Mutations in a nanobody directed at a cyanobacterial peptidylprolyl isomerase

The nanobody covers a surface of helices, strands and loops on a peptidylprolyl isomerase from Cyanophyceae, where exposed hydrophobic side chains lie among charged ones. All structures and binding effects described here are computed, and none has been measured.

Target sequence: MAASPPFIVINGQQQLSLAQAVRYLQAAGKLDEMIGEILRQFVLDQALGDRAAGQPTGAAVEAAIAHFRQQADLTDPLAFQTWLESQGLDAEALQTQTQRELQLRQLRDRLTEPHLSQYFIERKLDLDQVVLSRLAVGDRDLAEELYQQLLEGASFETLAQDYSQTGDRLFNGMLGLLSRGSLPDALRAAVDAATPGDVLPPLFIEQENLWCVFRLDRVLPATLDHPEVLETLRNELFDQWIMRQLDGLDIEVLVGE

Starting nanobody sequence: QVQLVESGGGLVQPGGSLRLSCAASGFTFSKYGMIWVRQAPGKGPEWIAYISDKGTFLRDDSTKGRFTISRDNAKNTLYLQMTSLKPEDTALYYCARLGSVYSKGPYRGPGTQVTVSS

Co-folded model of the target and the binder:
């Protein structure tokens, strides 16, 4: 058996083979993560081979590389060449890799397009967001009294600062931005029936053992028209497709000497 | 123990710019939404901008175009880029990790002072 070629050279003298590097990853408990990524890339290569995506233009590849260089502060040619060498790449390899990334993006978009609208409906609960404030007290009767004062026009911010038992009282009761799906069922039902600005009736939050008066500050419904929502959903659907491909594989890991 | 430490504040002239930083430790930064809040003397806290764990951000319309939140999960750092500063922006600026309905509160840092004065 021929000697393994070096994978890493240390101080110009010491060499690690790929097999030795894999054993270090195994000792560090990182090998499963690395194998997962390797298999993901294998599945993606198979998909590109079985089903050619549209070929990106040379101009599109050059534009993607220019954008990367700007984002990574590598517009200086010497800095870029140094960076390429540190990655084990040359300019041709980067161009090939960039072309592959654009092909995969096109494949992703094509595979996921028929499923986007239905998947959005399924995910909308978690993608919808609200901004809430709260006032939290240990006593139910106090919570009811403060709720009535709020309905009569008392300042939510002042009452939270004066009475609330949670740290958000220091930010006028502001709890922040929350996924609609993360809310307890009773709170979500009250939020869904309310209008921004509404103060909600007291609710007991069992996990905290506190009576909370919430205010609905803002509703931020998710839409498919927002590019970041669309990108997230496409990536999630594509990852699901990849996982189904991986589940069909019979894998045996053999670490050489 | 969660720690948040703000920096980058100081004295700046009207129209100037500052970039605030918030160094996070003691928790998995990449899994939490983060917020910038400011508090002027004698006033209550005012949230400025939010960024989710996935990089989606939200800011109040009244600050649109002047303040931009960002994060670098590899460095466990939150940023606030402030431009076209006005004397009304003078305040103590805090970063905070947001709580949830099931927690008693957010964690915040001690803040960094921004003073806008000619």
């Amino acid at each position: 058996m021929a000697a393994s070629p070096p994978f890493i050279v240390i101080n110009g003298q010491q060499q690690l083979s790929l097999a030795q590097a894999v054993r270090y990853l195994q000792a560090a408990g990182k090998l499963d993560e690395m194998i997962g990524e390797i298999l993901r890339q294998f599945v993606l290569d198979q998909a590109l081979g079985d089903r050619a995506a549209g070929q990106p233009t040379g101009a599109a590849v050059e534009a993607a590389i220019a954008h990367f260089r700007q984002q990574a502060d590598l517009t200086d040619p010497l800095a870029f060449q140094t960076w390429l060498e540190s990655q084990g790449l040359d300019a041709e390899a980067l161009q090939t890799q960039t072309q592959r990334e654009l092909q995969l993006r096109q494949l992703r978009d094509r595979l996921t397009e028929p499923h986007l609208s239905q998947y959005f409906i399924e995910r909308k609960l978690d993608l919808d967001q609200v901004v809430l404030s709260r006032l939290a007290v240990g006593d139910r009767d106090l919570a009811e009294e403060l709720y009535q004062q709020l309905l009569e026009g008392a300042s939510f911010e002042t009452l939270a600062q004066d009475y609330s038992q949670t740290g958000d009282r220091l930010f006028n009761g502001m709890l922040g931005l929350l996924s609609r799906g993360s809310l307890p069922d009773a709170l979500r039902a009250a939020v869904d029936a309310a209008t921004p600005g509404d103060v909600l009736p007291p609710l007991f939050i069992e996990q905290e053992n506190l009576w909370c008066v919430f205010r609905l500050d803002r509703v931020l419904p998710a839409t498919l028209d927002h590019p970041e929502v669309l990108e997230t959903l496409r990536n999630e659907l594509f990852d699901q497709w990849i996982m189904r491909q991986l589940d069909g594989l019979d894998i045996e890991v053999l670490v050489g000497e | 123990q969660v720690q948040l430490v703000e920096s980058g504040g100081g004295l700046v002239q009207p129209g100037g710019s500052l970039r605030l930083s918030c160094a996070a430790s003691g928790f998995t930064f990449s899994k939490y939404g983060m917020i910038w809040v400011r508090q002027a003397p004698g006033k209550g806290p005012e949230w400025i901008a939010y960024i989710s764990d996935k990089g989606t951000f939200l800011r109040d319309d009244s600050t649109k175009g002047r303040f931009t939140i960002s994060r670098d999960n590899a460095k466990n750092t939150l940023y606030l880029q402030m431009t076209s500063l006005k004397p009304e922006d003078t305040a103590l600026y805090y970063c905070a990790r947001l709580g949830s309905v099931y927690s008693k509160g957010p964690y915040r840092g001690p803040g960094t002072q921004v003073t806008v004065s000619s």

Each candidate is made from the template, meaning the best design so far. Numbering is sequential along each chain and follows no antibody scheme. Residues cited with numbers up to 118 are the binder's, and all higher numbers are the target's.

The first candidate carries S100E and S103R in CDR3. Ser100 grazes target Arg134, Leu175 and Leu178, while the Ser103 backbone hydrogen-bonds to Arg134 and Glu208. This variant is predicted to be a weaker binder than the template. It cannot be placed reliably on the target, so contacts cannot show which new charge is responsible.

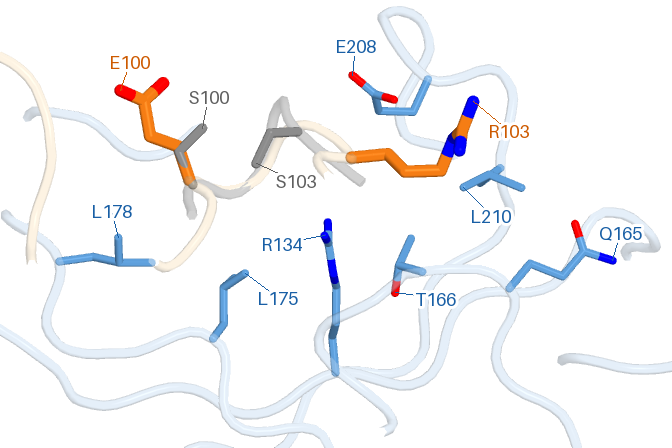
S100E and S103R near target Arg134, Leu175 and Glu208, with old side chains gray, new ones orange and target residues blue. The close-ups each come from a single predicted structure, whose polar contacts are dashed; a bond that most other predictions lack is treated as absent in the text.

L98P and G105R change two CDR3 residues that lightly touch target Leu175 to Leu177 and Arg134, Gly167 and Asp168, respectively. In the prediction, the pair amounts to a neutral change. Pro98 brushes Leu175, Arg105 finds no lasting partner, and binder residues 103 and 104 each lose a backbone hydrogen bond. A new bond from binder Thr56 to target Thr232 may compensate.

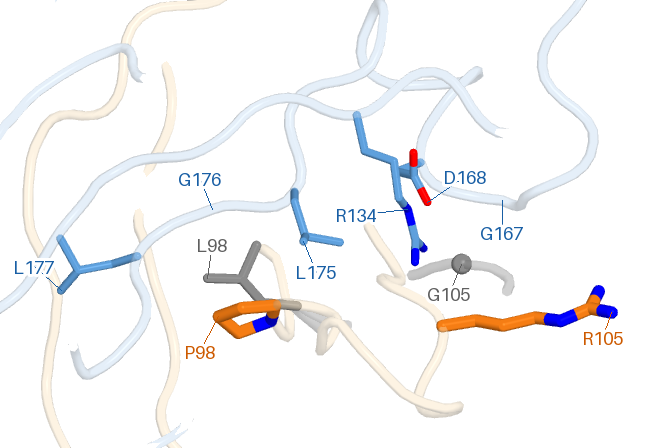
L98P and G105R beside target Arg134, Asp168 and Leu175.

K104V replaces a CDR3 lysine that rests against target Thr166 and Leu210 and shares a backbone hydrogen bond with Gly167. The mutation leaves predicted affinity as it is. Valine loses the packing but retains the bond, and binder Leu58 gains contact with Val131. The backbone may matter more here than the charge.

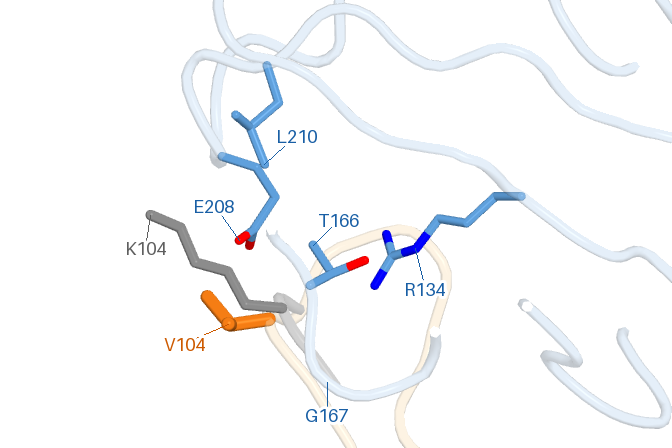
K104V with target Thr166, Gly167 and Leu210.

P106K alters a CDR3 proline lying against target Gly167, Asp168 and Phe171. Relative to the template, it does not alter the modelled association. Lysine covers the same residues without forming a salt bridge to Asp168, so its charge apparently adds little. The starting design remains the template.

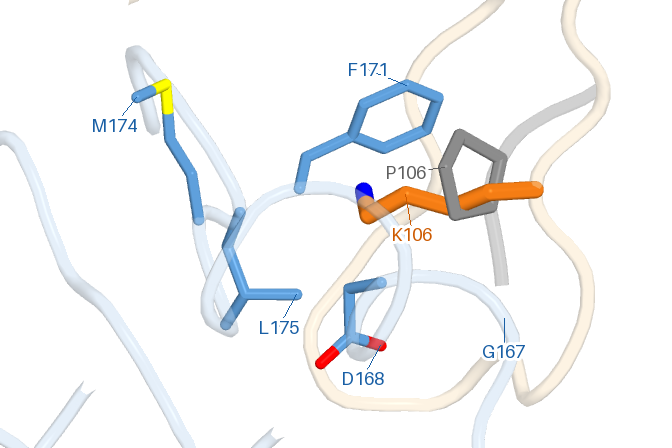
P106K with target Gly167, Asp168 and Phe171.

The next candidate changes that same proline through P106E and adds S100G, removing a serine that skims target Arg134, Leu175 and Leu178. It is computed to bind more strongly and becomes the template. Glu106 keeps the proline's packing, forms a salt bridge with Arg134 and hydrogen-bonds to the Gly167 backbone. Gly100 makes only glancing contact, while binder Pro45, Leu58 and Leu98 gain packing. The salt bridge plausibly outweighs repulsion from nearby Asp168, although neither mutation is tested alone.

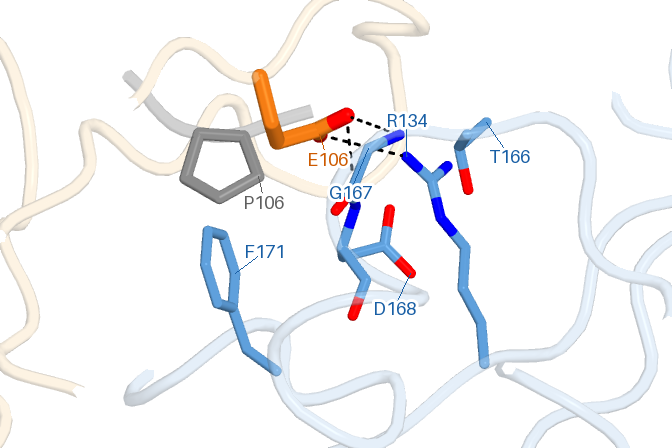
P106E with target Arg134, Gly167, Asp168 and Phe171.

G100Y and V101N replace that glycine and the adjacent valine, which contacts target Pro184 and Ile205 and bonds to Arg134 through its backbone. The predicted result is a setback. Tyr100 has no stable partner, Asn101 only grazes Leu178 and Ser182, and the backbone bonds from positions 101 and 103 to Arg134 disappear. A polar amide probably suits this hydrophobic patch poorly, though the tyrosine could also displace the loop.

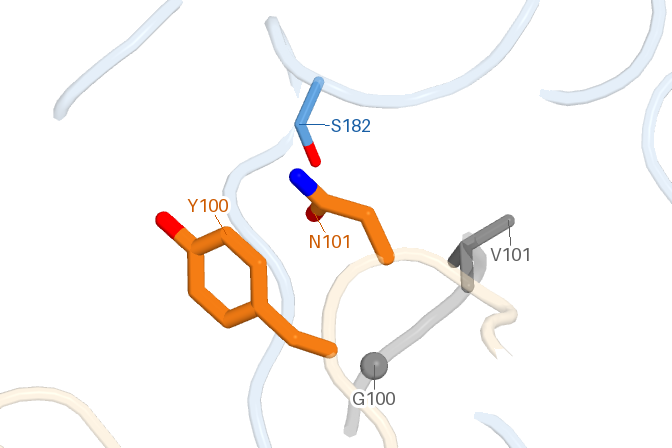
G100Y and V101N near target Ser182, with the old binder laid onto the new pose.

V101Y changes the same valine, while S103K replaces the serine whose backbone bonds to target Arg134 and Glu208. Together they lower the expected affinity. Tyr101 keeps its backbone bond and extends its packing to Leu178, Leu187 and Phe214, but Lys103 makes no persistent contact. The lysine is thus the likelier cause, perhaps because Arg134 repels it.

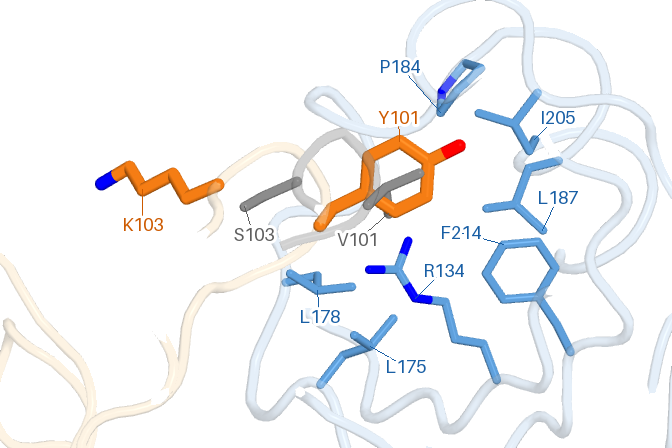
V101Y and S103K with target Arg134, Pro184, Ile205 and Phe214.

G99N and Y102D affect a CDR3 glycine with no regular target contact and a tyrosine lying against target Pro184, Ile205 and Gln207. Compared with the template, they weaken the modelled association. Asn99 remains unengaged, and Asp102 merely brushes Arg134 and Glu208. Exchanging a broad aromatic ring for a small carboxylate probably sacrifices useful packing.

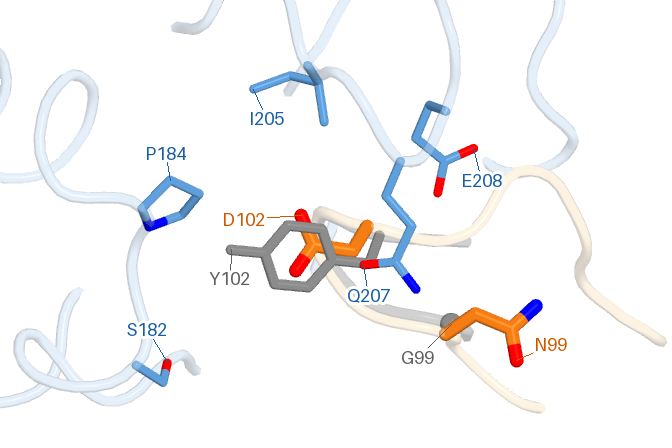
G99N and Y102D with target Pro184, Ile205 and Gln207.

Another candidate pairs Y102D, at that same tyrosine, with L58Y in CDR2, where leucine touches target Val131 and Leu177. It is predicted to be a far weaker binder than the template. No dependable arrangement of the complex emerges. Since the earlier candidate with Y102D suffers less, tyrosine may fit poorly at position 58.

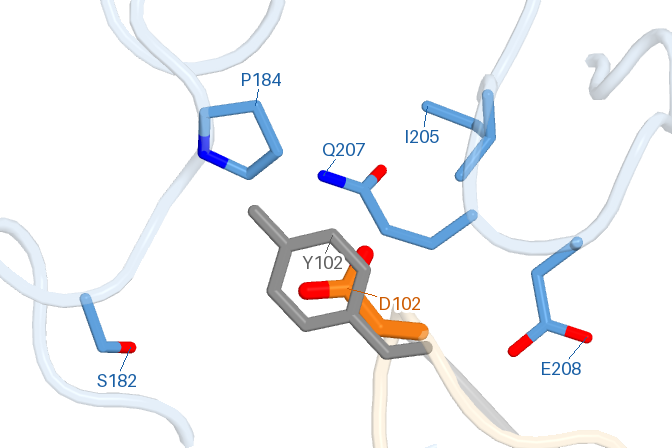
Y102D with target Pro184, Ile205 and Gln207.

Y50F and K104L span CDR2 and CDR3. Tyr50 lies against target Met174, Gly176 and Leu177 and hydrogen-bonds to the Leu177 backbone; Lys104 contacts Thr166, Glu208 and Leu210 and bonds to the backbones of Gly167 and Glu208. The computed effect is neutral, and the template stands. Phe50 loses its hydrogen bond but keeps its packing and adds Val131, while Leu104 retains the Gly167 bond and packing against Glu208 and Leu210. Both lost polar groups appear dispensable.

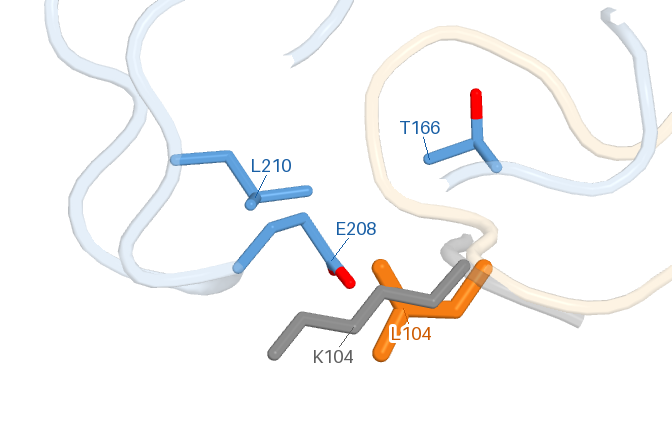
K104L with target Thr166, Glu208 and Leu210.

A96L enlarges an alanine at the base of CDR3 that touches target Phe171. The mutation reduces predicted affinity. Leucine still meets Phe171, and binder Pro45 loses contact with Gln161. Crowding is possible, but the contacts do not clearly explain the result.

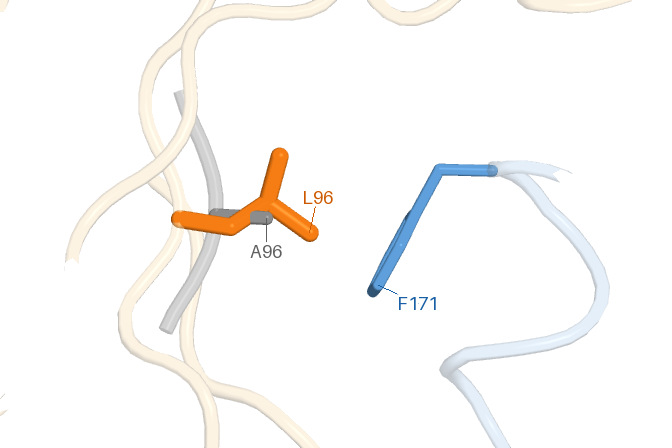
A96L beside target Phe171.

S103D places an acid where the serine backbone bonds to target Arg134 and Glu208. It strengthens the modelled association and is carried into the template. Asp103 keeps only the backbone bond to Arg134, and several contacts elsewhere are lost, so the contacts do not account for the gain. Longer-range attraction to Arg134 would fit both this result and the weaker predictions for candidates with arginine or lysine here.

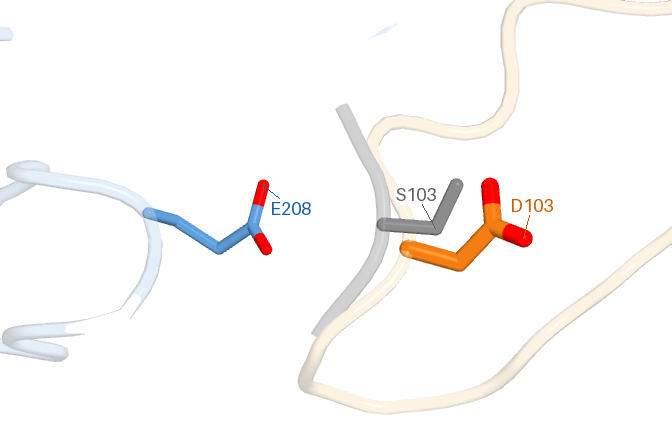
S103D beside target Glu208.

S52G removes a CDR2 side chain that grazes target Leu177, and G105V adds one where glycine skims Arg134, Gly167 and Asp168. This variant is expected to bind far more weakly than the template. Its position on the target is uncertain. Branched valine may strain CDR3, or glycine may loosen CDR2; size alone is an unlikely explanation, because an earlier candidate tolerates Arg105.

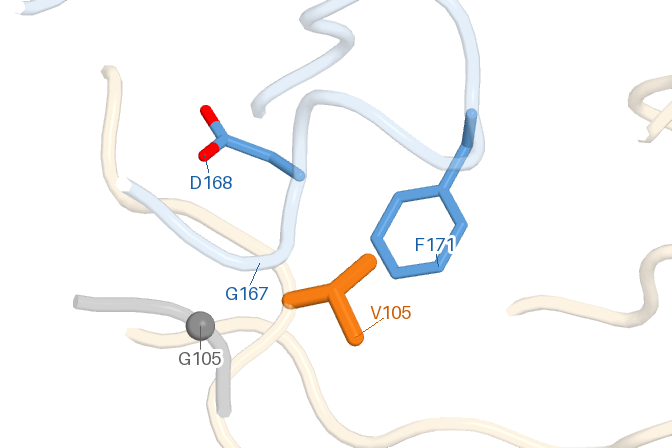
G105V near target Gly167, Asp168 and Phe171, with the variant laid onto the earlier design's pose.

L98V and K104V shorten a leucine touching target Phe171 and a lysine that now contacts Glu208 and bonds to the Gly167 backbone. The prediction is an improvement, and both mutations are kept. Val98 meets Phe171 and Leu175, while Val104 retains the lysine's contacts and adds Thr166. Binder Glu106 gains packing against Gly167 and Leu170, although Val101 loses Ile205 and Phe214. The neutral result for K104V alone points toward L98V, but it comes from a different template and cannot settle the credit.

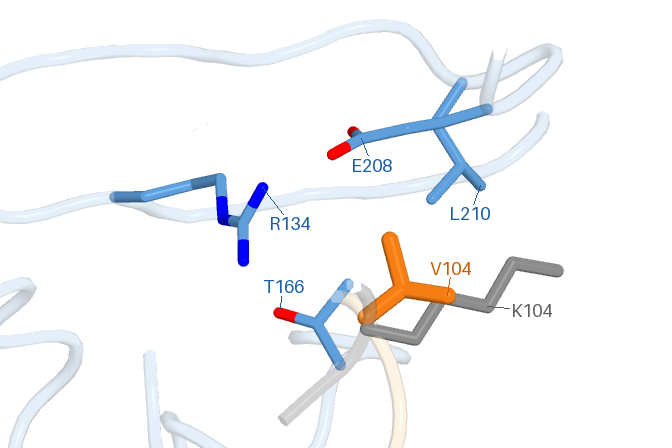
K104V with target Arg134, Thr166, Glu208 and Leu210.

The best design overall carries L98V, S100G, S103D, K104V and P106E. It is predicted to bind far better than the start, with moderate confidence in the modelled interface.

Final nanobody sequence: QVQLVESGGGLVQPGGSLRLSCAASGFTFSKYGMIWVRQAPGKGPEWIAYISDKGTFLRDDSTKGRFTISRDNAKNTLYLQMTSLKPEDTALYYCARVGGVYDVGEYRGPGTQVTVSS

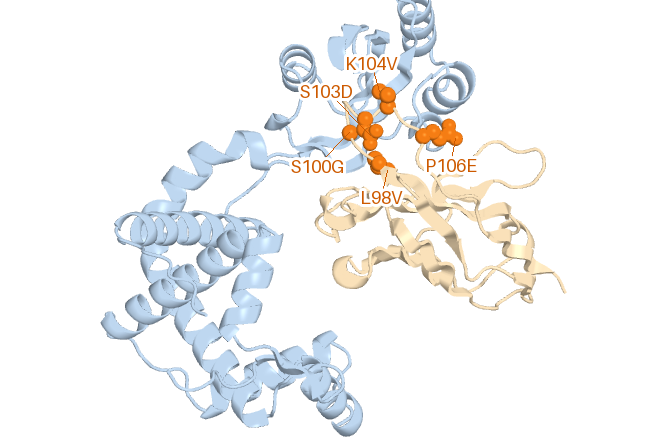
The whole final complex, with the target pale blue, the binder pale orange and side chains that differ from the start as orange spheres.

The predictions favor a binder that surrounds target Phe171 with nonpolar side chains, here Ile35, Val37, Trp47, Ala96 and Val98. An aromatic ring at binder position 50 and leucine at 58 cover the neighboring surface around Leu177 and Val131. In CDR3, the preferred arrangement has valine at 101 and tyrosine at 102 against the Pro184 patch, with backbone hydrogen bonds from 101 and 103 to Arg134 and from 104 to Gly167. Aspartate is favored at 103, as is glutamate at 106 alongside glycine at 100, although the Glu106 salt bridge is absent from the final model. Position 104 accepts aliphatic side chains.

The predictions disfavor leucine at 96. On the less direct evidence of paired mutations, they also argue against positive charge at 103, small polar residues at 101 or 102, glutamate or tyrosine at 100, tyrosine at 58, and glycine at 52 combined with valine at 105.